Engineer: The target is bacterial aspartate 1-decarboxylase: MRLVERLKSKIHMARVTEARLDYIGSIAIDEELLDAVGIEPGEMVHVWVMDNGERFQTYVVPAPPGSGEIAVYGAAAHRAQKGHRLIIAATCWTDEWIEPRMVLVNEKNQIVQYLPFQAQAIPVELS

The starting minibinder has 83 residues: SEAAFLAKLAEYFLENYGDQLSPETKKMARDLIRKVKAGLLTMKEAFFEYLAFMGALYKDIFEGKSPEEIEAFEAKVAKALSQ

Modelled complex:
Amino acid sequence: MRLVERLKSKIHMARVTEARLDYIGSIAIDEELLDAVGIEPGEMVHVWVMDNGERFQTYVVPAPPGSGEIAVYGAAAHRAQKGHRLIIAATCWTDEWIEPRMVLVNEKNQIVQYLPFQAQAIPVELS
Amino acid sequence: SEAAFLAKLAEYFLENYGDQLSPETKKMARDLIRKVKAGLLTMKEAFFEYLAFMGALYKDIFEGKSPEEIEAFEAKVAKALSQ
Repeated sequence: MRLVERLKSKIHMARVTEARLDYIGSIAIDEELLDAVGIEPGEMVHVWVMDNGERFQTYVVPAPPGSGEIAVYGAAAHRAQKGHRLIIAATCWTDEWIEPRMVLVNEKNQIVQYLPFQAQAIPVELS
Repeated sequence: SEAAFLAKLAEYFLENYGDQLSPETKKMARDLIRKVKAGLLTMKEAFFEYLAFMGALYKDIFEGKSPEEIEAFEAKVAKALSQ
């Protein structure tokens, strides 16, 4: 059995609604978004900040469903501020192909499209 | 069930860092946990109370600490929650 780390979930272009240094670090995410892409509370996520190129990892806490909340707490708030656009991703270790669940959101953090994943015929990444 | 996760986090902090928390901060956590378990809070209410507790907890534990010290603590919490 061979386990491979695979992308399982992505929220694309989420907008930071609040960034607070004076809370214990986490990212609060609207529960409807978590459910849509299959991220459970307490999971580790990778976050890329599109507006300044910063990256961080933190754990997820649920925010009220339908709130549109994407709140960055703690030290990570040095890396992101209100209005910044985020890519939020979760991975899993698996021995089978899974189709990642991915959404594009609007500026109010409402889902506008479920994104398809398409396998590449040639590797295009050099990271 | 999502409010239950916030209560579970509050329990984690009481169990692991209670000796560093003020009596007022511990009461906030216990009240949140009690109300969530009794079904008395909406998710929005639970979230607000969780944030109030987290702010108080931050003041009790992290006042005067460097950003690096805080980040190390957060990494430890994240690791504990990922099991």

Where do they meet?

Analyst: Binder helix 1 lies against target Glu31, Pro41 and Pro62. Helix 3 runs from the target's Pro62 to Pro65 stretch to its Asp22 to Ile24 loop, and helix 4 meets target Gly25, Met44, Tyr59 and Ala75. All structures and changes in binding here are predicted, not measured. Each design is built on the best so far, the template, and compared with it.

Engineer: What does F5L/Y58M do?

Analyst: It scores far below the template. Binder Phe5 covers target Pro41, Gly42, Val61 and Pro62, while binder Tyr58 lies along the target's Ile24 loop. With both rings replaced, no reliable complex emerges, and neither mutation can be singled out.

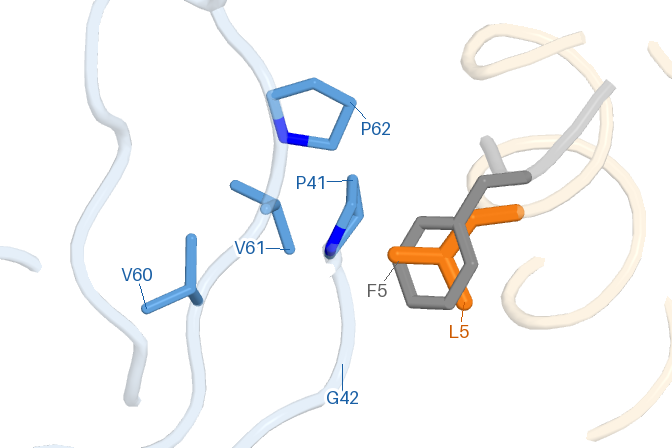
F5L near target Pro41, Gly42, Val61 and Pro62, with the old side chain gray, the new one orange and target residues blue. Throughout, dashed lines are the polar contacts of just the one model drawn; the discussion ignores those that don't recur across predictions.

Engineer: And M43V/Y50F?

Analyst: That scores below the template. Binder Met43 spans target Pro62 through Pro65, whereas the shorter valine reaches only Pro65. Binder position 50 also loses a faint touch on target Val61. Reduced packing is a plausible cause.

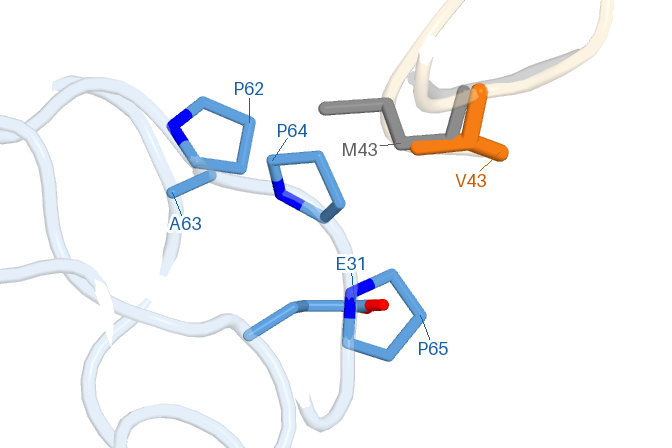
M43V beside target Pro62, Ala63, Pro64 and Pro65.

Engineer: How does L9K/F47M/E74D fare?

Analyst: Far below the template. Beforehand, binder Leu9 grazes target Tyr59 and Val61, Phe47 rests on target Ala28 and Pro62 through Pro64, and Glu74 hydrogen-bonds to the target backbone at Gly25 and Ala75. The variant's placement is too uncertain to show what survives.

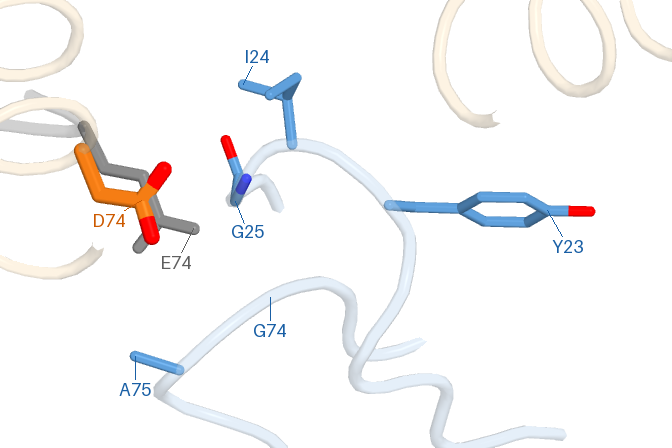
E74D laid onto the template's pose, near target Gly25 and Ala75.

Engineer: What about K44V/A78W?

Analyst: The design scores below the template. Valine keeps the lysine's contact with target Pro64, and tryptophan adds target Tyr59 to Met44. However, target Ala75 loses its packing with binder Glu71 and its hydrogen bond with binder Glu74. The bulky ring may be shifting helix 4.

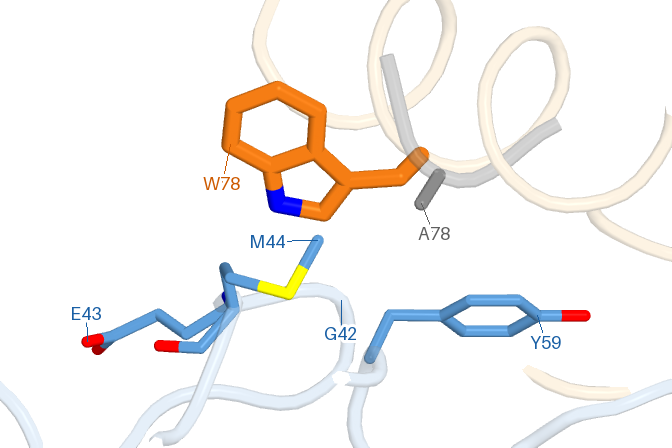
A78W beside target Met44 and Tyr59.

Engineer: Where does E2L/Y58I land?

Analyst: Far below the template. Binder Glu2 originally touches target Glu31 and Pro62, and Tyr58 lines the target's Ile24 loop. The variant has no dependable docked arrangement, so its contacts offer no explanation.

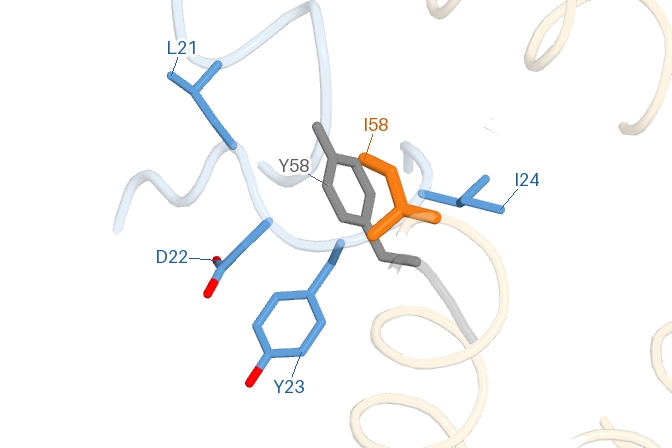
Y58I beside target Leu21 through Ile24.

Engineer: And E2K alone?

Analyst: It scores far above the template and replaces it. Binder Glu2 puts a negative charge beside target Glu31. Lysine instead forms salt bridges with target Glu31 and Asp35, while lying against Pro41 and Pro62. Turning repulsion into attraction probably explains the predicted gain in binding.

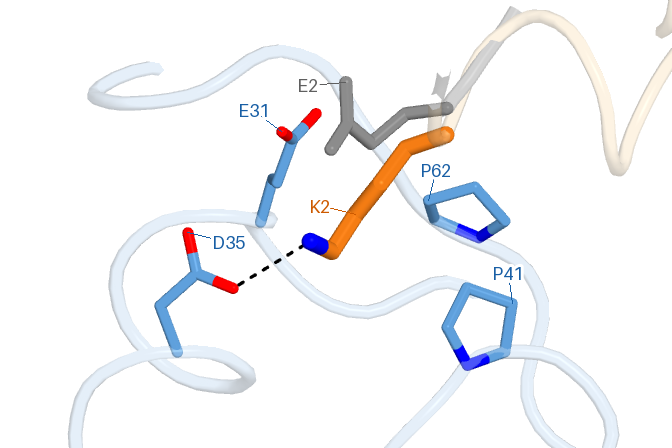
E2K among target Glu31, Asp35, Pro41 and Pro62.

Engineer: With Lys2 in the binder, what does F5L do?

Analyst: It scores below the new template. Leucine retains target Pro41, Gly42 and Val61 but loses Pro62. The broader phenyl ring seems to cover this nonpolar patch better.

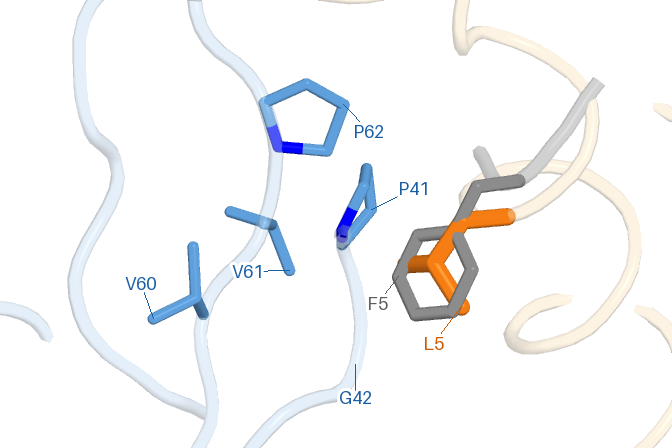
F5L against target Pro41, Gly42, Val61 and Pro62.

Engineer: How about Y50R/E74V?

Analyst: This pair falls far below the template. Binder Tyr50 only brushes target Val61, and arginine would bring a charge there. Valine cannot make the side-chain hydrogen bonds that binder Glu74 offers the target backbone. Either could matter, but there is no trustworthy pose to inspect.

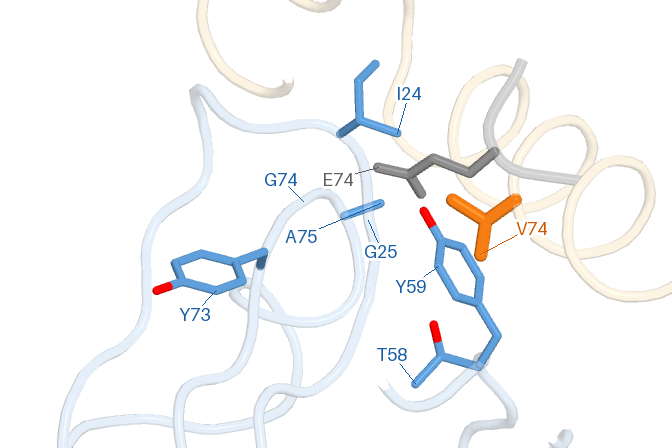
E74V near target Ile24, Gly25 and Ala75.

Engineer: What happens with F47V?

Analyst: It scores below the template. Binder Phe47 touches target Ala28, Pro62, Ala63 and Pro64, of which valine keeps only Pro64. Binder Met43 also loses target Ala63. Valine is hydrophobic but apparently too short to fill this space.

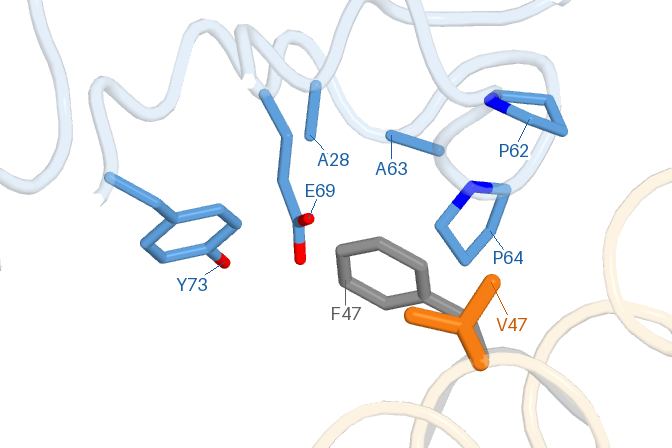
F47V near target Ala28 and Pro62 through Pro64.

Engineer: And F47M/G55L/L57E?

Analyst: The score is far below the template's. Methionine likewise keeps only target Pro64. Binder Leu55 settles against target Asp22 and Tyr23, which glycine hardly reaches, but Glu57 largely gives up leucine's contact with target Ile24. The lost nonpolar packing may outweigh the addition.

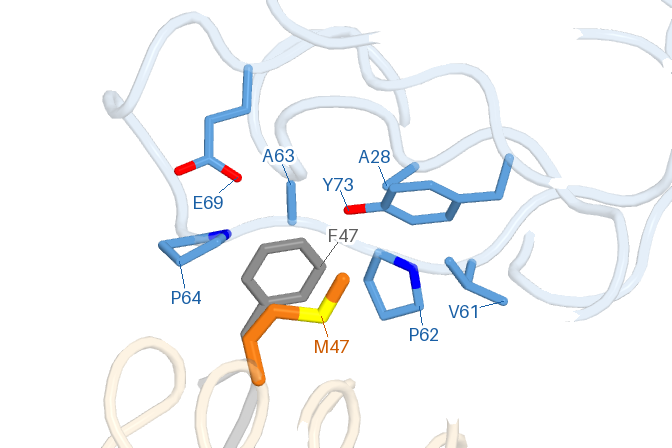
F47M near target Ala28 and Pro62 through Pro64.

Engineer: What does V77A give?

Analyst: A score below the template. Binder Val77 leans on target Tyr59, while alanine makes no lasting contact. Binder Phe13 picks up target Ile24, but that apparently does not compensate.

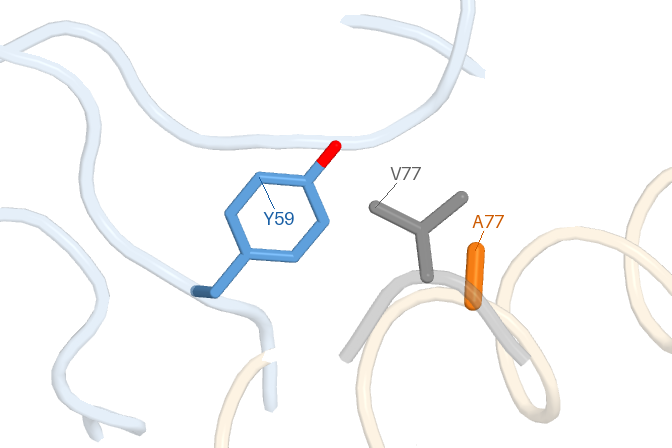
V77A beside target Tyr59.

Engineer: How does F47I/L81R compare?

Analyst: It comes out far below the template. It removes the binder ring lying on target Ala28 and Pro62 through Pro64, and puts a charge where binder Leu81 meets target Gly42 and Tyr59. Both could spoil packing, though the variant cannot be placed with confidence.

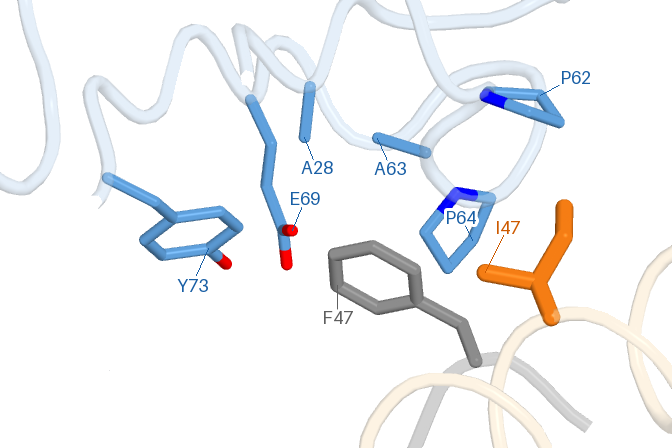
F47I near target Ala28 and Pro62 through Pro64.

Engineer: What about I61L/P67L?

Analyst: This scores above the template, and both mutations carry forward. Binder position 61 has no persistent target contact before or after. Binder Pro67 has none either, but Leu67 reaches target Ala75 and His78, and binder Phe13 gains target Ile24. The added packing plausibly helps, although neither mutation is tested alone.

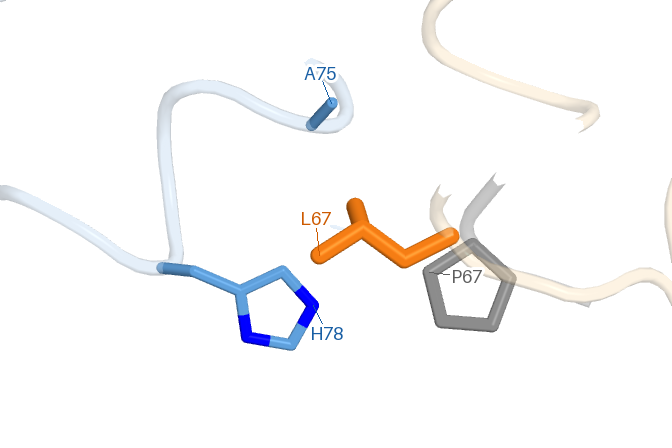
P67L beside target Ala75 and His78.

Engineer: And L9N/L67F/E74D?

Analyst: It scores far below the template. The contacts do not readily explain it: binder Asn9 still grazes target Tyr59 and Val61, Phe67 keeps target Ala75 and His78, and Asp74 keeps the backbone hydrogen bonds. Binder Tyr58 loses target Ile24, but other contacts appear.

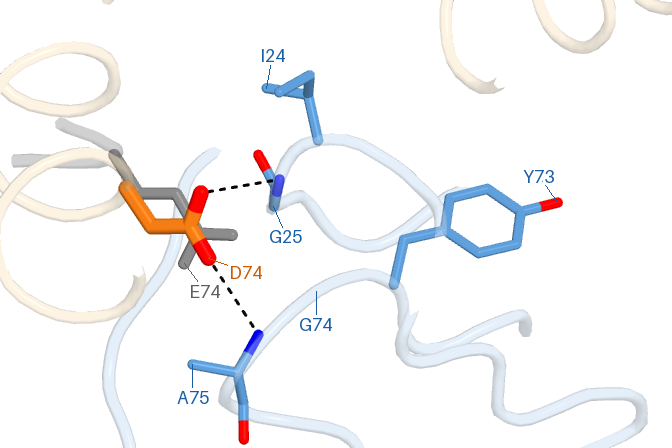
E74D near target Ile24, Gly25 and Ala75.

Engineer: Where does F5S/E74Q stand?

Analyst: Below the template. Of the patch under binder Phe5, serine retains only target Pro41. Binder Gln74 still touches target Gly25 but lacks the hydrogen bonds to Gly25 and Ala75. Both losses may contribute.

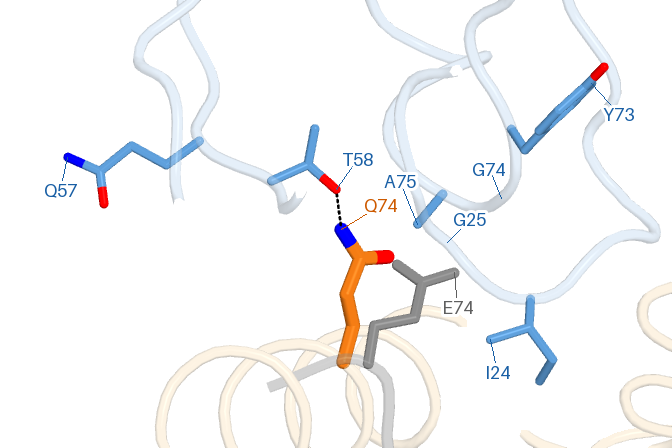
E74Q near target Ile24, Gly25 and Ala75.

Engineer: What does L9V/M54Q/Y58H do?

Analyst: It scores above the template and takes its place. Binder Gln54 keeps methionine's contact with target Ile24, adds Tyr23 and hydrogen-bonds to the Ile24 backbone. Binder His58 lies along target Asp22 through Ile24 as tyrosine does, and trades packing on Leu21 for a hydrogen bond to its backbone. Binder position 9 stays peripheral. Pairing with the loop's polar backbone may be the benefit, but the mutations are not separated.

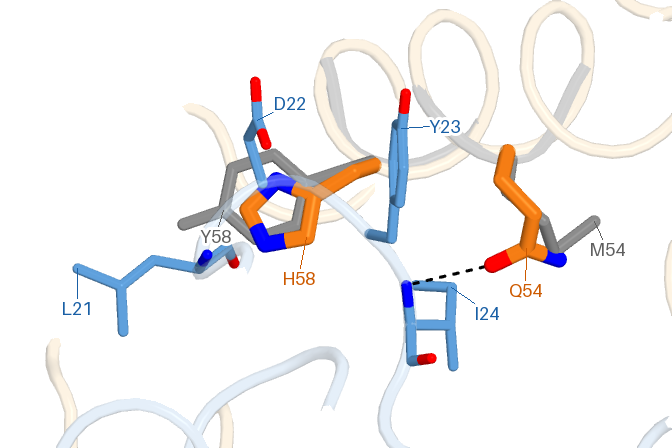
Y58H and M54Q beside target Leu21 through Ile24.

Engineer: Which design is best overall?

Analyst: The one carrying E2K/L9V/M54Q/Y58H/I61L/P67L, which scores far above the start and has a confidently predicted interface: SKAAFLAKVAEYFLENYGDQLSPETKKMARDLIRKVKAGLLTMKEAFFEYLAFQGALHKDLFEGKSLEEIEAFEAKVAKALSQ

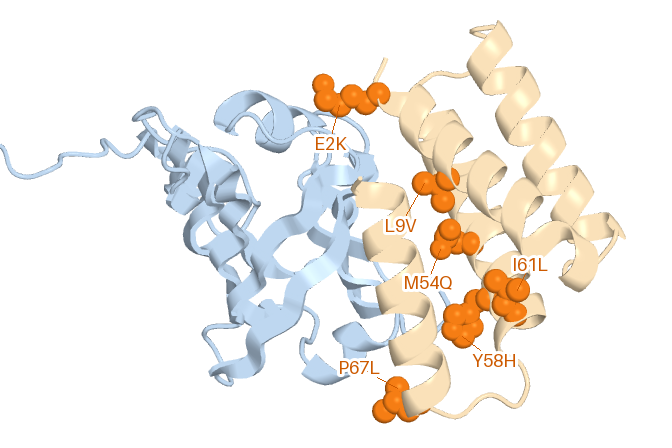
The whole final complex, target pale blue and binder pale orange, with side chains that differ from the start as orange spheres.

Engineer: What does this target want from a binder?

Analyst: Single mutations give the clearest evidence. The predictions favor lysine at binder position 2, facing target Glu31 and Asp35. They favor phenylalanines at binder positions 5 and 47, covering the proline-rich surface around target Pro62, and valine over alanine at 77, against target Tyr59.

Combined mutations support the rest less firmly. On the binder, they favor a long nonpolar side chain at 43, leucine at 67 against target Ala75 and His78, and side chains that hydrogen-bond to the target backbone: Gln54, His58 and Glu74. The predictions argue against an acid at binder position 2, smaller side chains at 5, 47 or 77 and, more tentatively, great bulk at 78 or charges replacing the leucines at 57 and 81.